A tryptophan on a strand of the target, a GUN4-like domain-containing protein, lies among hydrophobic side chains, a lysine and several acidic residues at the site where this nanobody (VHH) is modelled to bind. All structures and effects described here come from computation, and none from experiment.

Target sequence: MIEDIKYSAFDEQAVKDILRKCWSLESSSSWTEENPASGQCNVTALVVQDNFGGEILKTLVNETWHFYNFIRGKRYDLTVDQFKVPPNYDDFPANREEAFTGINRTQYAYLSSRFDREYSQR

Starting nanobody: EVQLVESGGGLVQPGGSLTLSCAASGFTFSDYDMAWYRQAPGKKRELVAAILSTGETKYMDSVKGRFTISRDNAKNSVYLQMNSLRAEDTAVYYCARLQYVPYQRPSWGQGTLVTVSS

Predicted starting complex, target first:
């Protein structure tokens, strides 16, 4: 069912709320209760693309690529709260292979399954 | 082991030009995005220009139109052509391999000094 998208509607706040419930040490070793989005940008961009389609974009934060989503003409950085100051967005094109380069496949599987369960039950 | 070796720095008058070079080894160069950073005395290290493995580029505003980043994948090298140099361009310039996760240490070279002075 990931032909193109799993859900046609995208409610940014609802998705962020569910993601905050799902993020854990299982999806990023940087997770803390105080900064649950920390280190989650790769896995989050992938899971959001799985469910809502669109493209993955990237921007430089210091020396590290930061990944986020572009869905039906609009940018969504669902892990922006990990930063004290929002990044300047370069909007470079990225892809799933790049986003996977920096993560463990177990981290992705965890977030994917947890998001599916939580989002379907909302 | 990732190694990045910068060269080409020196003393130049305002309005002059320099070409910086970065020789890379220890990784598959063509797969990585690369950048030049600089650090002036007493200031934070700042991005000057980046070049993606796809060839796309990014420049800080103050160097647009004056600096050009390029890469030669056959020579595992990144270049920074600096034209119309100004006193505020004086800094140590560093070549860097960009990374995908924040917990990796960035790979830097040792730096090359550019001094723009009358």
């Amino acid at each position: 069912m990931i032909e193109d998208i799993k859900y046609s509607a995208f409610d940014e706040q609802a998705v962020k709320d569910i993601l905050r419930k799902c993020w854990s040490l299982e999806s990023s070793s940087s997770w803390t209760e105080e900064n649950p989005a920390s280190g989650q940008c790769n896995v989050t961009a992938l899971v959001v693309q799985d469910n809502f389609g669109g493209e993955i974009l990237k921007t430089l934060v210091n020396e590290t690529w930061h990944f986020y989503n572009f869905i039906r003409g609009k940018r969504y950085d669902l892990t922006v709260d990990q930063f004290k100051v929002p990044p300047n967005y370069d909007d470079f094109p990225a892809n799933r292979e790049e986003a996977f380069t920096g993560i463990n496949r177990t981290q992705y599987a965890y977030l994917s399954s947890r998001f599916d369960r939580e989002y379907s039950q909302r | 082991e990732v190694q990045l070796v910068e060269s080409g720095g020196g003393l130049v008058q305002p309005g002059g030009s320099l070409t910086l070079s970065c020789a890379a080894s220890g990784f598959t160069f063509s797969d990585y995005d690369m950048a030049w950073y600089r650090q002036a005395p007493g200031k934070k290290r700042e991005l000057v220009a980046a070049i993606l493995s796809t060839g796309e580029t990014k420049y800080m505003d103050s160097v647009k139109g004056r600096f050009t980043i390029s890469r030669d994948n056959a020579k595992n090298s990144v270049y920074l052509q600096m034209n119309s140099l100004r006193a505020e361009d004086t800094a140590v310039y560093y070549c860097a391999r960009l990374q995908y996760v924040p917990y990796q240490r960035p790979s830097w070279g040792q730096g090359t000094l550019v001094t723009v002075s009358s």

Numbering runs sequentially along each chain and follows no antibody scheme. At the start, that tryptophan, target Trp65, meets all three binding loops: Asp33 in CDR1, Leu52 in CDR2, and Leu98 through Tyr100 in CDR3. Each mutation is made in the working design, the best nanobody up to that point.

Q: What happens when the binder's CDR2 takes the mutation Lys58 to Glu?

A: Predicted binding is greatly reduced. The lysine lies against target Asp90 and Phe92 and forms a salt bridge with the aspartate, whereas the glutamate design cannot be placed reliably. Turning an attraction into a repulsion is the likely cause. The starting nanobody remains the working design.

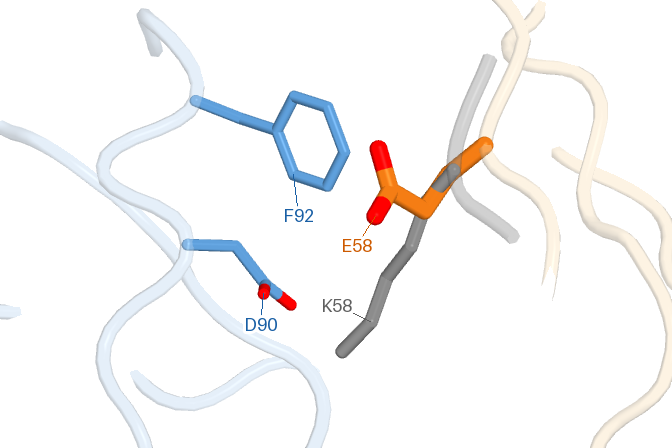
Binder Lys58 to Glu, with the old side chain gray, the new one orange, and target Asp90 and Phe92 blue. The close-ups each come from a single predicted structure, whose polar contacts are dashed; the text follows the consensus of the predictions, so the two can differ.

Q: How does Tyr103 to Ser, in CDR3, fare?

A: Predicted binding is about the same. The tyrosine hydrogen-bonds to the backbone of target Gly102, while serine makes no lasting contact, so that bond seems to add little in this pose. Tyr103 stays.

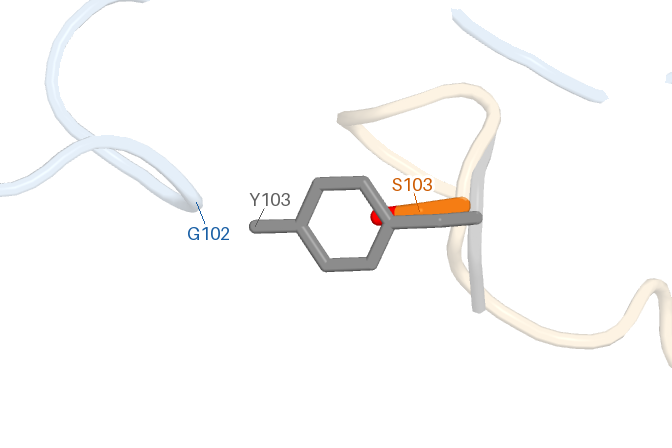
Binder Tyr103 to Ser near target Gly102.

Q: What follows from Tyr100 to Leu in CDR3?

A: The modelled interaction gets stronger, and this becomes the working design. Tyrosine touches target Trp65, Phe67, Glu98 and Thr101, while leucine keeps only Thr101. The nanobody shifts, bringing its Val101 against target Thr101 and its Pro102 against target Cys41 and Asn42. In exchange, binder Leu98 leaves target Glu63, and binder Gln99 loses its hydrogen bonds to Glu63 and Thr64. The smaller side chain may let the whole loop settle better.

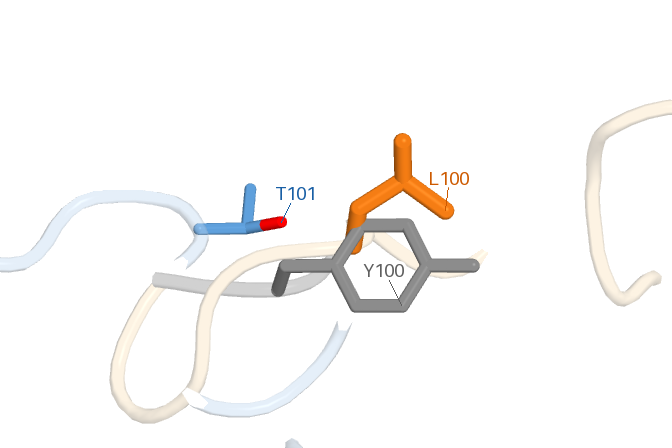
Binder Tyr100 to Leu beside target Thr101, with the old binder laid onto the new pose.

Q: What does Leu52 to Trp do in CDR2?

A: It sharply reduces predicted binding and is discarded. Leucine rests on target Trp65 and Phe92, and with tryptophan no dependable pose emerges. The double ring probably fits poorly against these aromatic residues.

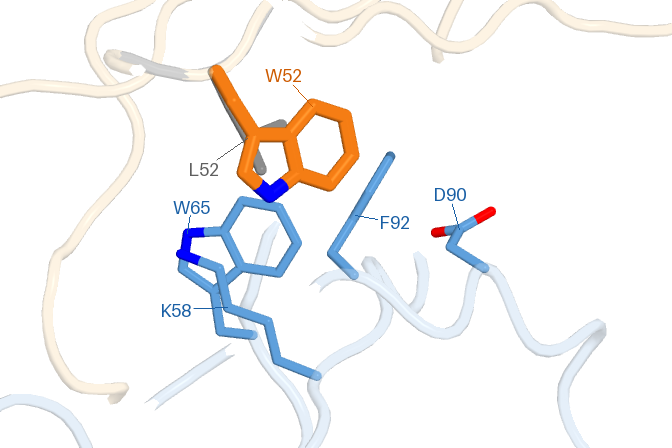
Binder Leu52 to Trp, overlaid on the earlier pose, with target Lys58, Trp65, Asp90 and Phe92.

Q: What is the effect of Pro106 to Gly, late in CDR3?

A: The modelled interaction gets much weaker, so Pro106 stays. Proline sits against target Glu63, while the glycine design has no clear placement. Glycine removes the side chain and frees the backbone, and either change could unsettle the loop.

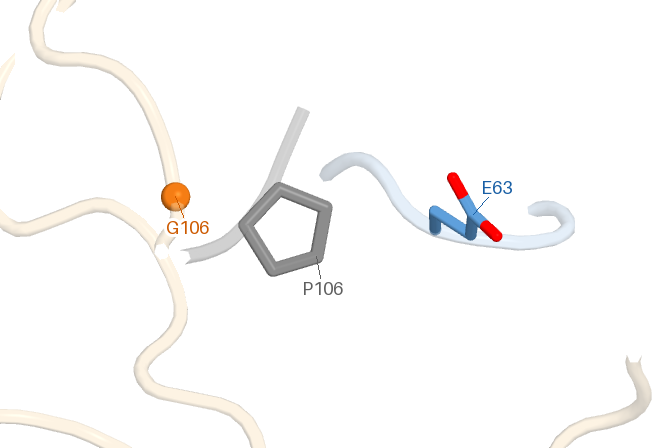
Binder Pro106 to Gly, overlaid on the earlier pose, with target Glu63.

Q: How does the design respond to Gln99 to Ser in CDR3?

A: Predicted binding is improved, and Ser99 is carried forward. In the current pose, glutamine and serine alike only graze target Trp65, so the contacts do not explain the gain.

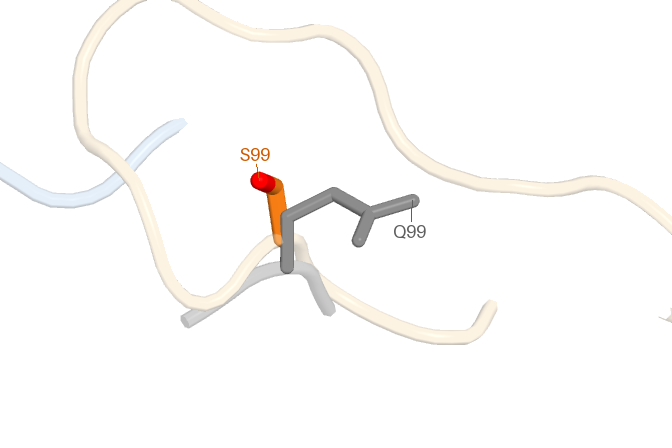
Binder Gln99 to Ser, with no target residue close enough to draw.

Q: What comes of Glu56 to Leu in CDR2?

A: The modelled interaction strengthens, and Leu56 joins the working design. Glutamate touches target Phe92, whereas leucine covers both Phe92 and Pro93. This nonpolar stretch of target loop plausibly suits a hydrocarbon side chain better than a charged one, which is costly to remove from water.

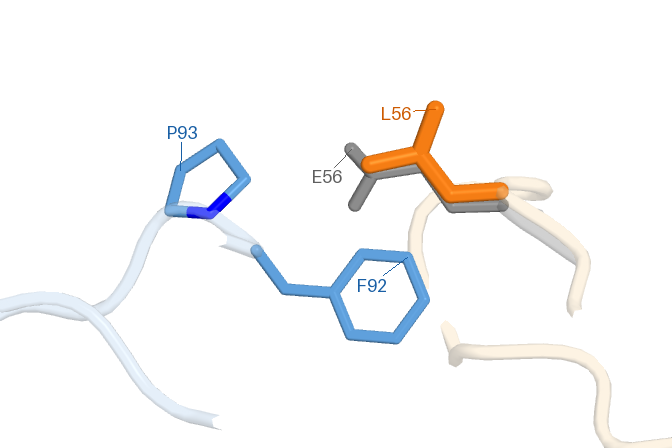
Binder Glu56 to Leu beside target Phe92 and Pro93.

Q: What does Pro102 to Ala do in CDR3?

A: It leaves predicted binding essentially unchanged and is not adopted. Alanine keeps proline's contacts with target Asn42 and Phe67 but loses Cys41. Binder Leu100 also leaves target Thr101, while binder Asp33 is no longer near the like charge of target Glu98. These changes may offset each other.

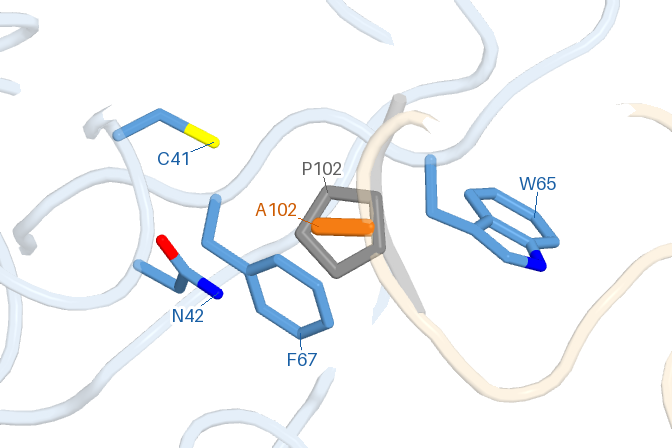
Binder Pro102 to Ala with target Cys41, Asn42, Trp65 and Phe67.

Q: How does Asp33 to Tyr, in CDR1, turn out?

A: Predicted binding falls steeply, and Asp33 is retained. The aspartate forms a salt bridge with target Lys58 and both touches and hydrogen-bonds to Trp65. The tyrosine design finds no convincing pose, which suggests that these interactions outweigh any repulsion from nearby target Glu98.

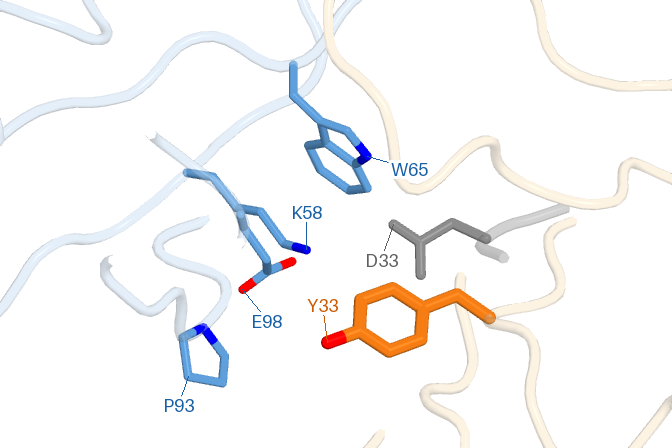
Binder Asp33 to Tyr with target Lys58, Trp65, Pro93 and Glu98.

Q: What results from Val101 to Ile in CDR3?

A: The modelled interaction holds about steady. Both branched side chains lie on target Thr101 and Gly102, and the extra carbon reaches no new partner. The working design keeps valine.

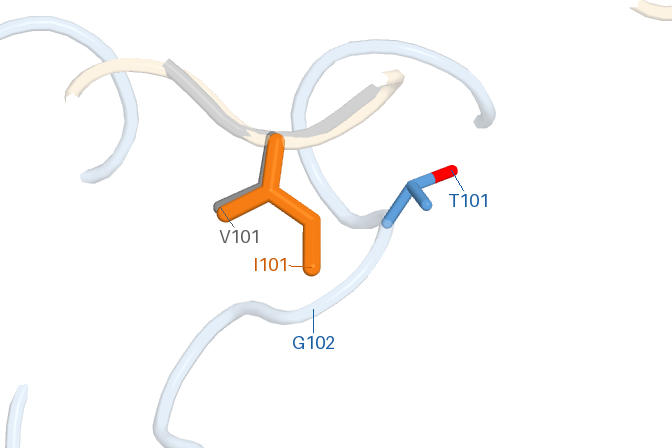
Binder Val101 to Ile beside target Thr101 and Gly102.

Q: What happens with Leu52 to Pro in CDR2?

A: Predicted binding is greatly reduced, so leucine stays. Proline still touches target Trp65 and Phe92, and the contacts alone do not account for the loss. Its ring may strain the backbone or fill the space less well.

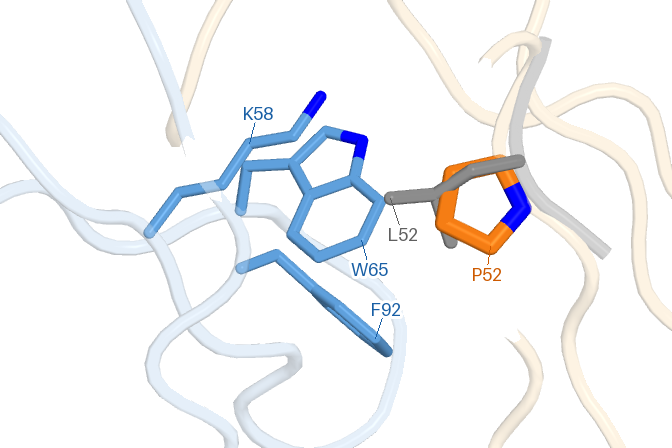
Binder Leu52 to Pro with target Lys58, Trp65 and Phe92.

Q: How does Pro102 to Phe fare in CDR3?

A: The modelled interaction becomes far weaker, and the mutation is dropped. Phenylalanine keeps target Cys41 but loses Asn42 and Phe67. Next door, binder Tyr103 loses its packing against target Gly39 and Cys41 and its hydrogen bond to the Cys41 backbone. Since alanine is tolerated here, bulk is the likely problem.

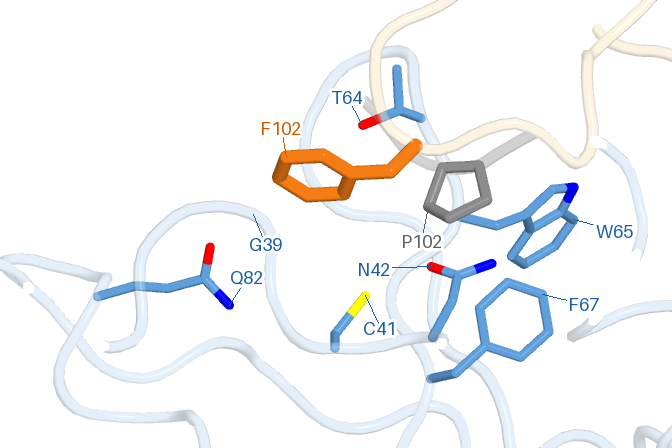
Binder Pro102 to Phe among target residues including Gly39, Cys41, Asn42 and Phe67.

Q: What does Tyr103 to Ser do in the current working design?

A: Predicted binding is reduced, so Tyr103 stays. The tyrosine now lies against target Gly39, Cys41 and Gln82, with hydrogen bonds to Gln82 and the Cys41 backbone. Serine merely brushes target Thr64. A mutation that is neutral in the starting design now carries a cost, probably because the tyrosine has gained contacts in the meantime.

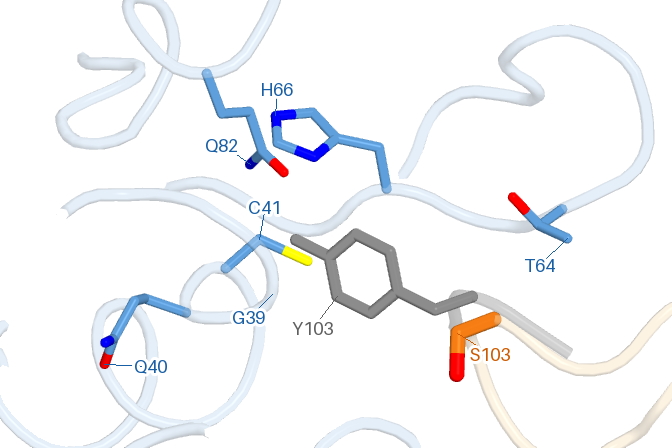
Binder Tyr103 to Ser among target residues including Gly39, Cys41, Thr64 and Gln82.

Q: What is the effect of Asp33 to Trp in CDR1?

A: The modelled interaction weakens greatly, and the design is set aside. Tryptophan leans on target Lys58, Phe92 and Pro93, but the salt bridge and the hydrogen bond to target Trp65 are gone. The nanobody moves: its framework Tyr37 trades target Asn62 and Glu63 for Leu60, its Leu47 gains target Asp90 and Phe92, and its Arg45 loses a salt bridge to target Glu63. The new packing apparently cannot replace the lost polar bonds.

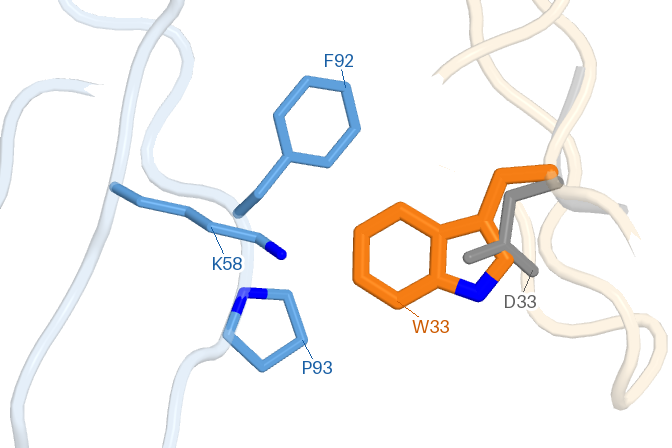
Binder Asp33 to Trp with target Lys58, Phe92 and Pro93, the old binder laid onto the new pose.

Q: What follows from Pro106 to Asn in CDR3?

A: Predicted binding is roughly unchanged, and proline is kept. Asparagine replaces the packing against target Glu63 with a hydrogen bond to its backbone. Binder Pro102 gains contact with target Trp65, while binder Tyr103 bonds through its backbone to target Thr64 and stops packing against Gln82. Read alongside glycine, this suggests that the position needs a side chain, though not necessarily a ring.

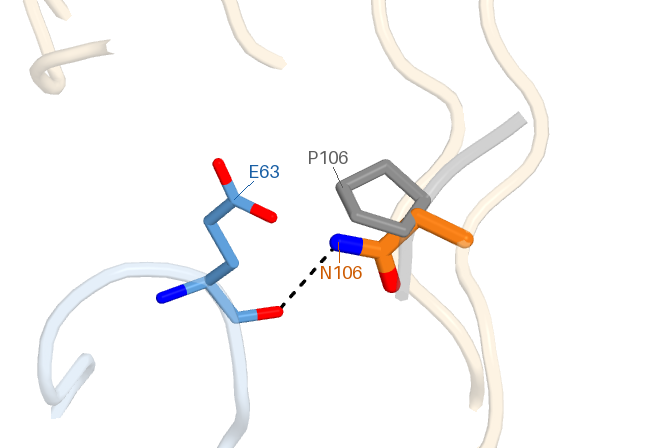
Binder Pro106 to Asn beside target Glu63.

Q: How does Leu52 to Phe turn out in CDR2?

A: The modelled interaction is much weaker, so Leu52 remains. Phenylalanine keeps target Trp65 and Phe92 and adds target Lys58, and binder Asp33 is no longer close to target Glu98. However, binder Leu56 loses target Phe92. With tryptophan and proline also faring badly, leucine's particular size and shape seem to matter.

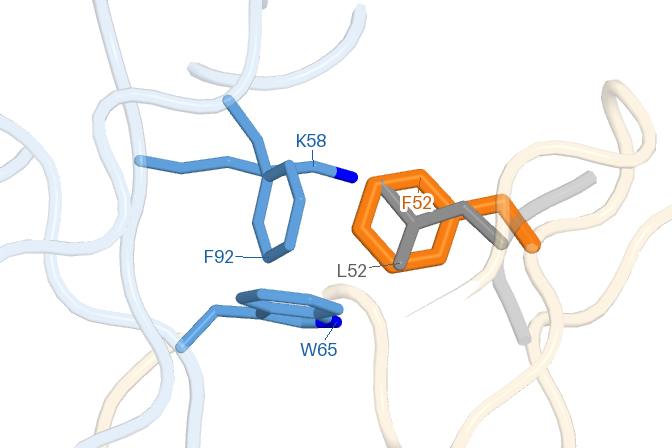
Binder Leu52 to Phe with target Lys58, Trp65 and Phe92.

Q: What comes of Asp33 to Arg in CDR1?

A: Predicted binding drops sharply, and aspartate stays. No trustworthy pose is found. Arginine could in principle pair with target Glu98, but it would put a positive charge beside target Lys58. Like tyrosine and tryptophan, it probably lacks the small size and negative charge that suit this spot.

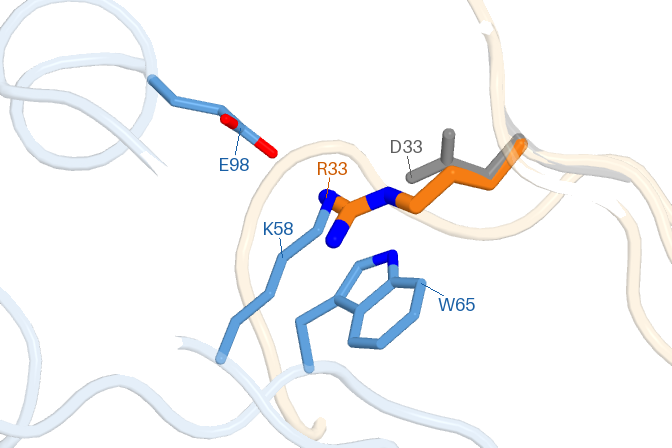
Binder Asp33 to Arg, overlaid on the earlier pose, with target Lys58, Trp65 and Glu98.

The best design overall combines Glu56 to Leu, Gln99 to Ser and Tyr100 to Leu. Its predicted binding is greatly improved over the start, and its interface is modelled with confidence.

Final nanobody: EVQLVESGGGLVQPGGSLTLSCAASGFTFSDYDMAWYRQAPGKKRELVAAILSTGLTKYMDSVKGRFTISRDNAKNSVYLQMNSLRAEDTAVYYCARLSLVPYQRPSWGQGTLVTVSS

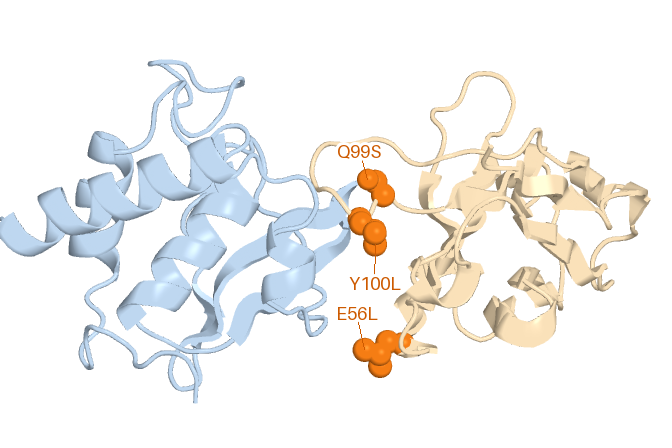
The whole final complex, with the target pale blue, the binder pale orange and the mutated side chains as orange spheres.

Against this target, the predictions favor a short acidic residue at binder position 33, facing target Lys58 and Trp65, and leucines at 52 and 56 over the patch formed by target Trp65, Phe92 and Pro93. They also favor a positive charge at binder position 58, opposite target Asp90.

In CDR3, they favor serine over glutamine at 99, leucine over tyrosine at 100, valine or isoleucine at 101, and a compact residue at 102. Tyrosine is preferred at 103 once it reaches target Cys41 and Gln82. Proline or asparagine serves at 106 beside target Glu63, which in the final model also touches binder Tyr37 and Trp108 and forms salt bridges with binder Arg45 and Arg105, although no mutation tests those residues.

The predictions argue against bulky or positive side chains at binder position 33, aromatics or proline at 52, an acid at 58, a large ring at 102 and glycine at 106.